The target is a YdhG-like domain-containing protein from Bacteroidota: MSRQEIDNFYLNLSEPNRGCMLSLRSILSNCHPDITQEWKYRLPFFYLKGKMFCYLWMDKKTTHPYIGFTDGGQMEHPSLIQGDRKRMKILLIDPNNDIPLNLLKKVLNEALALRS

The starting nanobody, numbered sequentially along its chain: EVQLLESGGGLVQPGGSLRLSCAASGFTVGDYDMSWVRQAPGKGPEWVSGIHPDIPPSYYADSVQGRFTISRDNSKNTLYLQMNSLRAEDTAVYYCARDVDDDDSDSDENVPYDSRGQGTLVTVSS

Every structure and binding effect described here is a computed prediction, not a laboratory measurement.

What does D31Y/D54Y/Y59K do to the binder? In CDR1, D31 forms a salt bridge with target K86. In CDR2, D54 hydrogen-bonds to the backbone of the target's K86–M88 loop, and Y59 rests against target Y41 and R42.

Predicted affinity falls sharply, and the starting design stays. The variant cannot be placed reliably on the target. Removing acids beside a basic loop is a plausible cause, though no single substitution can be blamed.

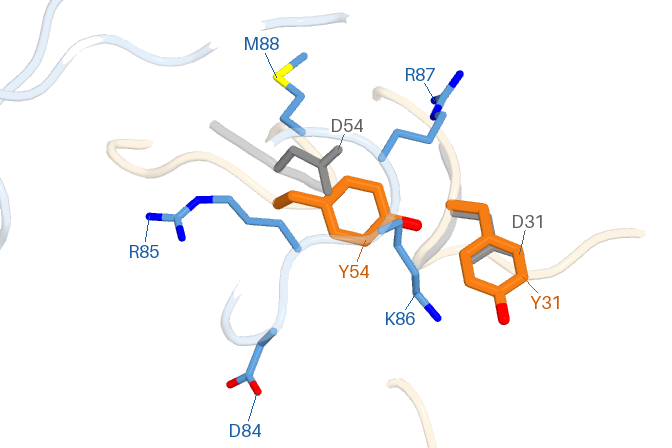
D54Y and D31Y laid onto the earlier pose near target D84–M88, with old side chains gray, new ones orange and target residues blue. Here and below, any dashes link polar atoms that lie close in one sampled model; only those that persist from model to model count as bonds in the text.

How about P56D/D99N? P56 in CDR2 lies against target Y66, while D99 in CDR3 has no lasting partner on the target.

This variant is predicted to bind much more tightly and becomes the best design so far. D56 keeps the contact with Y66, adds a hydrogen bond to it and forms a salt bridge with target R85. These bonds probably outweigh the nearby negative charge of target D59, although N99 may contribute indirectly.

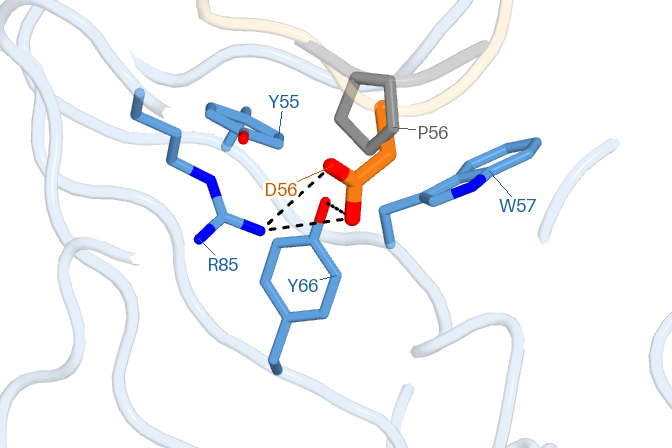
P56D beside target Y55, W57, Y66 and R85.

What follows from D54A/D104P? D54 now pairs with the charge of target R87 as well as bonding to the loop's backbone, and the backbone of D104 in CDR3 hydrogen-bonds to target K40.

The design is far less likely to bind, by the model, and both substitutions are dropped. No dependable pose emerges. Alanine lacks the carboxylate that held the loop, and proline restricts the backbone, so either could be responsible.

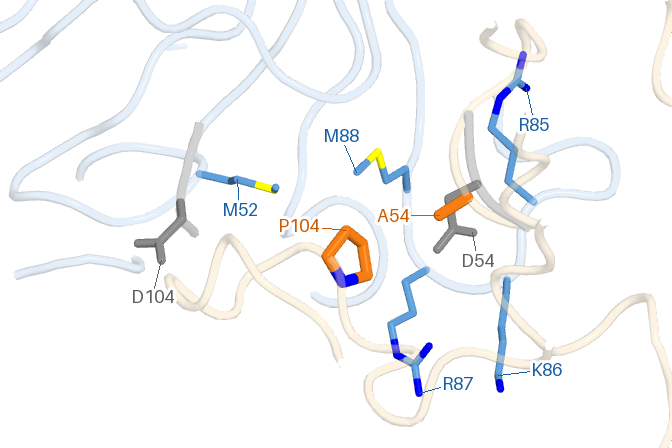
D54A and D104P with target M52 and R85–M88.

What if the only substitution is S107Y, at a CDR3 serine that touches target S2?

Predicted affinity drops steeply, so serine stays. The tyrosine only grazes target K40, and the binder shifts, with H52 leaving target Y41 and framework W47 leaving target R42. The ring seems too bulky for the loop's earlier arrangement.

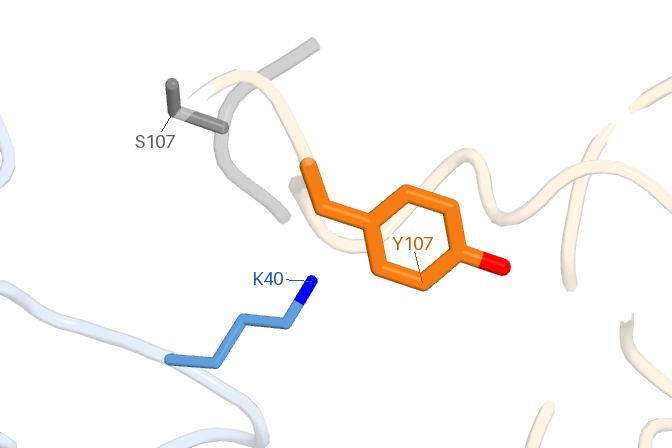
S107Y near target K40, with the old binder laid onto the new pose.

How does D104W/D106W fare? Both CDR3 aspartates contact target K40, and D106 also hydrogen-bonds to the backbone of target W39 and Y41.

The pair is predicted to destabilize the complex greatly and is set aside. W104 meets target M52 and W106 meets target Y41, but the binder moves, and its H52 and I55 both lose Y41. The large rings appear to gain their contacts at the expense of CDR2.

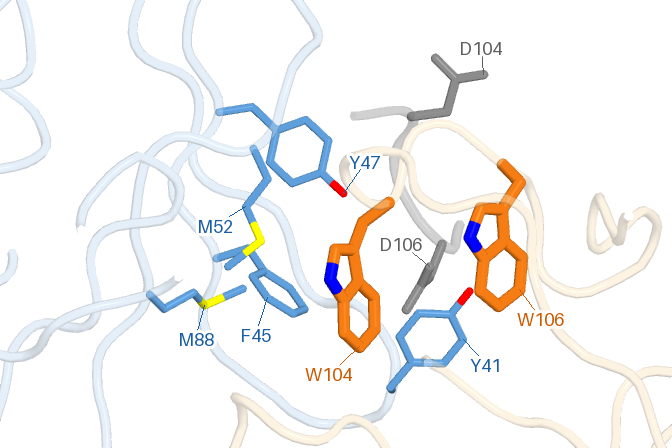
D104W and D106W near target Y41, Y47 and M52, with the old binder laid onto the new pose.

What would you expect of H52F/D101S? H52 in CDR2 sits against target Y41, and D101 in CDR3 just brushes target R87.

Binding is predicted to be far weaker, and neither substitution is kept. The model finds no convincing placement. Phenylalanine may fit poorly where the smaller, polar histidine sat, or the lost acid may weaken attraction to the basic loop.

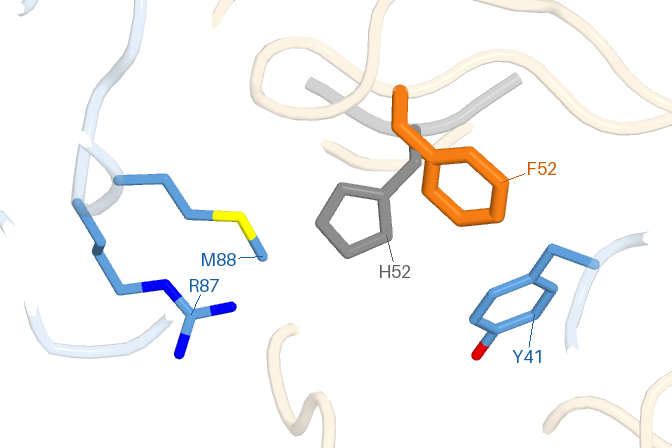
H52F with target Y41, R87 and M88.

And D54L/I55T/Y59F, all within CDR2? D54 holds the target's basic loop, I55 nestles among target Y41, F45, Y55 and M88, and Y59 leans on target Y41 and R42.

Predicted affinity falls a long way, leaving the best design so far unchanged. Without a trustworthy pose, chemistry is the only guide. Leucine cannot replace aspartate's hydrogen bonds, and threonine offers a hydrophobic patch less than isoleucine does. The effect of the missing tyrosine hydroxyl cannot be separated from these.

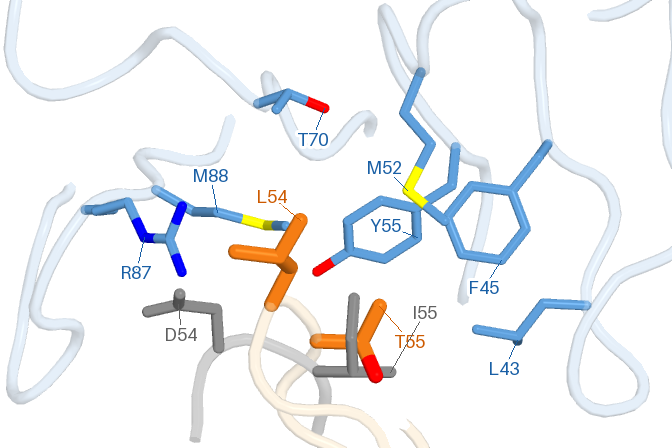
D54L and I55T among target F45, Y55, R87 and M88.

Where does D106T lead on its own? The aspartate lies along target K40, bonding to the backbone at W39 and Y41.

Predicted affinity rises, and T106 is carried forward. The threonine settles against target E38 and Y47, while binder D103 gains a backbone-to-backbone hydrogen bond with target M52. A small neutral residue probably sits beside E38 more easily than an acid could, letting CDR3 rearrange.

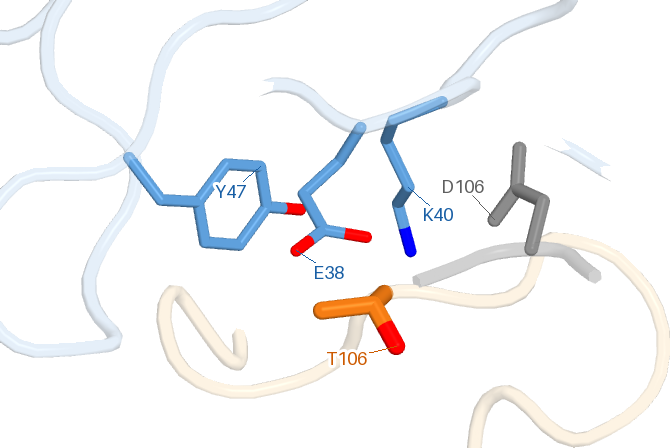
D106T near target E38, K40 and Y47, with the old binder laid onto the new pose.

What comes of H52T/P57S? In CDR2, H52 contacts target Y41, and P57 fits against target L43 and W57.

By the model, this variant is much less likely to bind, and it is discarded. Its position on the target is uncertain. Both substitutions trade a ring for a small hydroxyl-bearing side chain, which probably covers these hydrophobic residues less well.

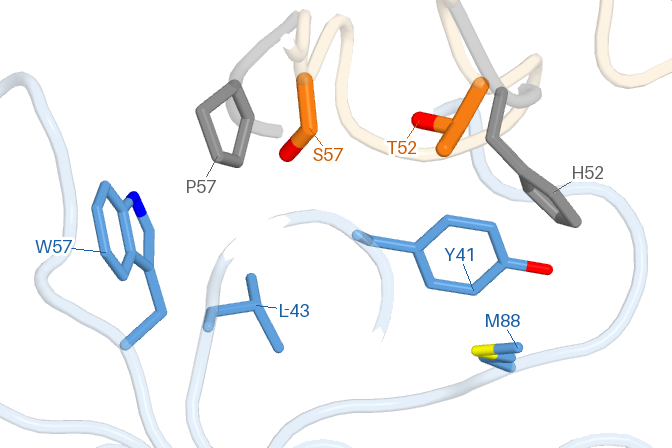
P57S and H52T laid onto the earlier pose near target Y41, L43, W57 and M88.

How does the complex respond to I55L/T106R/D108Y? I55 occupies the hydrophobic patch, T106 touches target E38 and Y47, and D108 in CDR3 lies against target K40 while bonding to the backbone of Y41 and R42.

The variant is predicted to bind more weakly and is not kept. R106 does form a salt bridge with E38, and Y108 hydrogen-bonds to R42. However, the bond to Y41's backbone goes, and L55 exchanges target F45 for L43. The new contacts apparently fail to repay those given up.

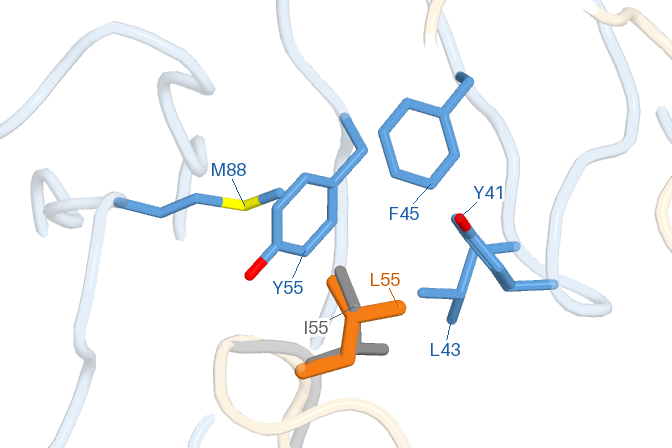
I55L among target Y41, L43, F45, Y55 and M88.

What about I55M/D103P? I55 sits in that same patch, while D103 in CDR3 pairs its backbone with target M52 and its charge with target R87.

This step is predicted to destabilize the complex severely, so both old residues remain. M55 keeps all of isoleucine's partners and adds target L43. P103 bonds to target Y47 but loses the backbone pairing and salt bridge. Proline, with neither an amide hydrogen nor a charge, is the likelier cause, though methionine's flexibility may also cost something.

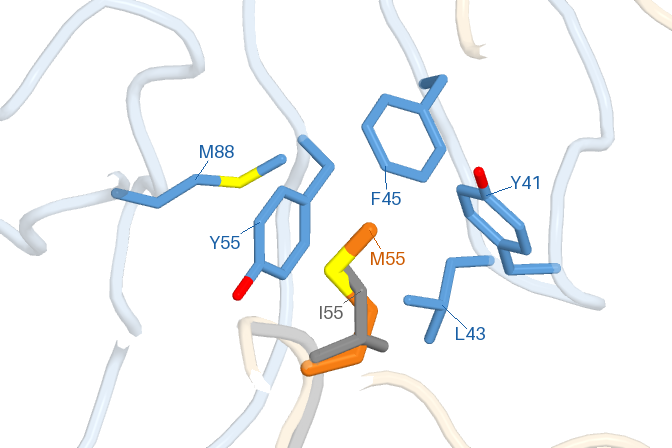
I55M among target Y41, L43, F45, Y55 and M88.

Which way does T106E/D108Y go? T106 rests on target E38 and Y47, and D108 holds the target backbone at Y41 and R42.

Predicted affinity falls heavily, and the pair is dropped. E106 scarcely reaches Y47, and Y108 lies over target K40–R42 without aspartate's hydrogen bonds. Repulsion from E38 may compound the loss of those bonds.

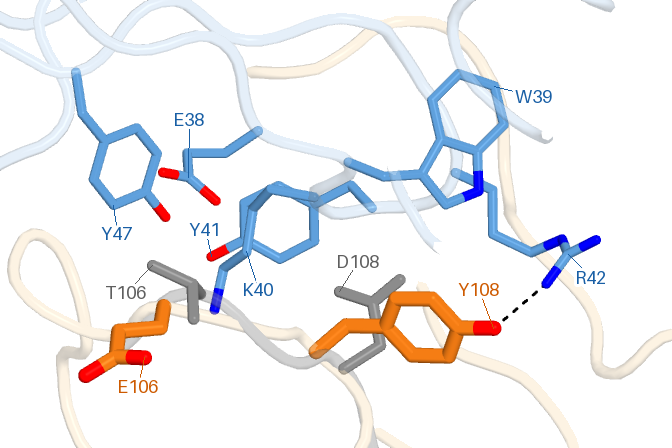
D108Y and T106E with target E38–R42 and Y47.

What does D54I do alone? The aspartate lies along target R85–M88, hydrogen-bonding to the backbone of K86 and R87.

The design is predicted to bind far more weakly, and D54 stays. No reliable pose is found. This step isolates the position, and it agrees with the variants carrying tyrosine, alanine or leucine here: the target loop probably needs a compact hydrogen-bond acceptor.

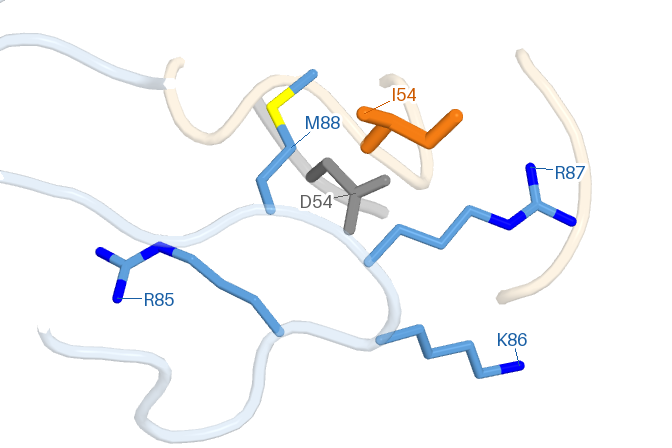
D54I beside target R85, K86, R87 and M88.

What happens with D56P/T106E/V111R? D56 bonds to target Y66 and R85, T106 meets target E38 and Y47, and V111 in CDR3 lightly touches target K40.

Binding becomes much less likely, by the model, and none of the three is retained. P56 touches target W57 but gives up the hydrogen bond and salt bridge, E106 finds no stable partner, and R111 only skims target Y41. Undoing the chemistry of both earlier gains probably explains the fall.

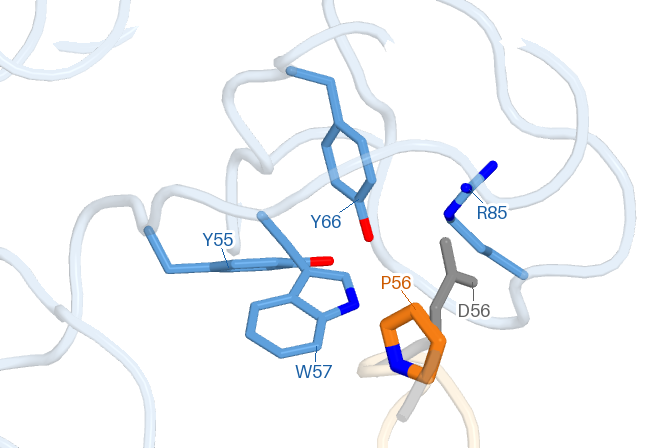
D56P beside target Y55, W57, Y66 and R85.

And what of S58T/D104T/P112R? Neither S58 in CDR2 nor P112 in CDR3 holds a steady contact, and D104 now only grazes target Y47, G50 and K51.

The variant is predicted to bind more tightly, and all three are kept. T58 and R112 still have no lasting partners, and T104 remains at the fringe, near Y47 and G50. Binder D54 gains a bond to the backbone of target M88, but other contacts go, including binder I55's with target F45 and binder D103's salt bridge. The contacts do not clearly explain the gain.

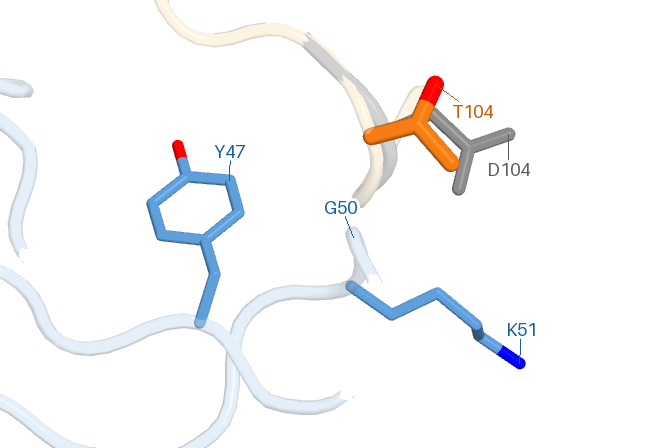
D104T near target Y47, G50 and K51.

The best design overall carries P56D/S58T/D99N/D104T/D106T/P112R and is predicted to bind much more tightly than the start: EVQLLESGGGLVQPGGSLRLSCAASGFTVGDYDMSWVRQAPGKGPEWVSGIHPDIDPTYYADSVQGRFTISRDNSKNTLYLQMNSLRAEDTAVYYCARNVDDDTSTSDENVRYDSRGQGTLVTVSS

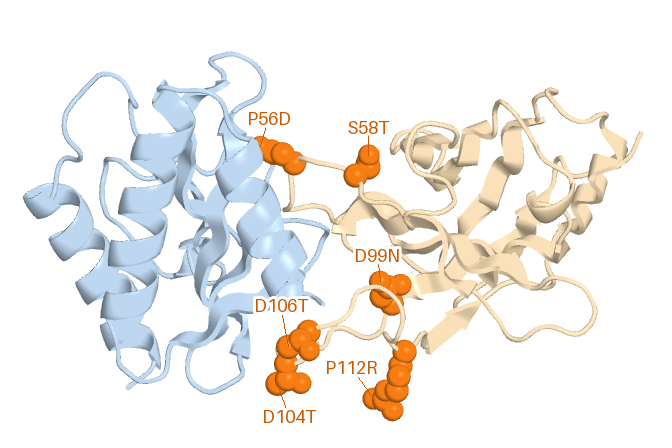
The final complex, with the target pale blue, the binder pale orange and side chains that differ from the start as orange spheres.

What, then, does this target want from a binder? The predictions favor acids facing its basic loop, above all binder D54 against the K86–M88 backbone. D56 pairs with target R85, D31 with target K86 and D101 with target R87. Beside these, they favor keeping binder H52, I55, P57 and Y59, whose rings and branched hydrocarbon cover the surface around target Y41, L43, Y55 and W57, although these positions are only ever changed in combination.

In CDR3, the predictions favor a backbone at 103 that can pair with target M52, a small neutral threonine at 106, serine at 107, and an aspartate at 108 to engage target K40 and the neighboring backbone. They argue against hydrophobic residues at 54 and bulky aromatics at 107, and, less directly, against aromatics at 104, 106 and 108 or proline at 56 and 103. Negative charge is favored where the target offers a partner for it, and is best avoided at 106, beside the target's own E38.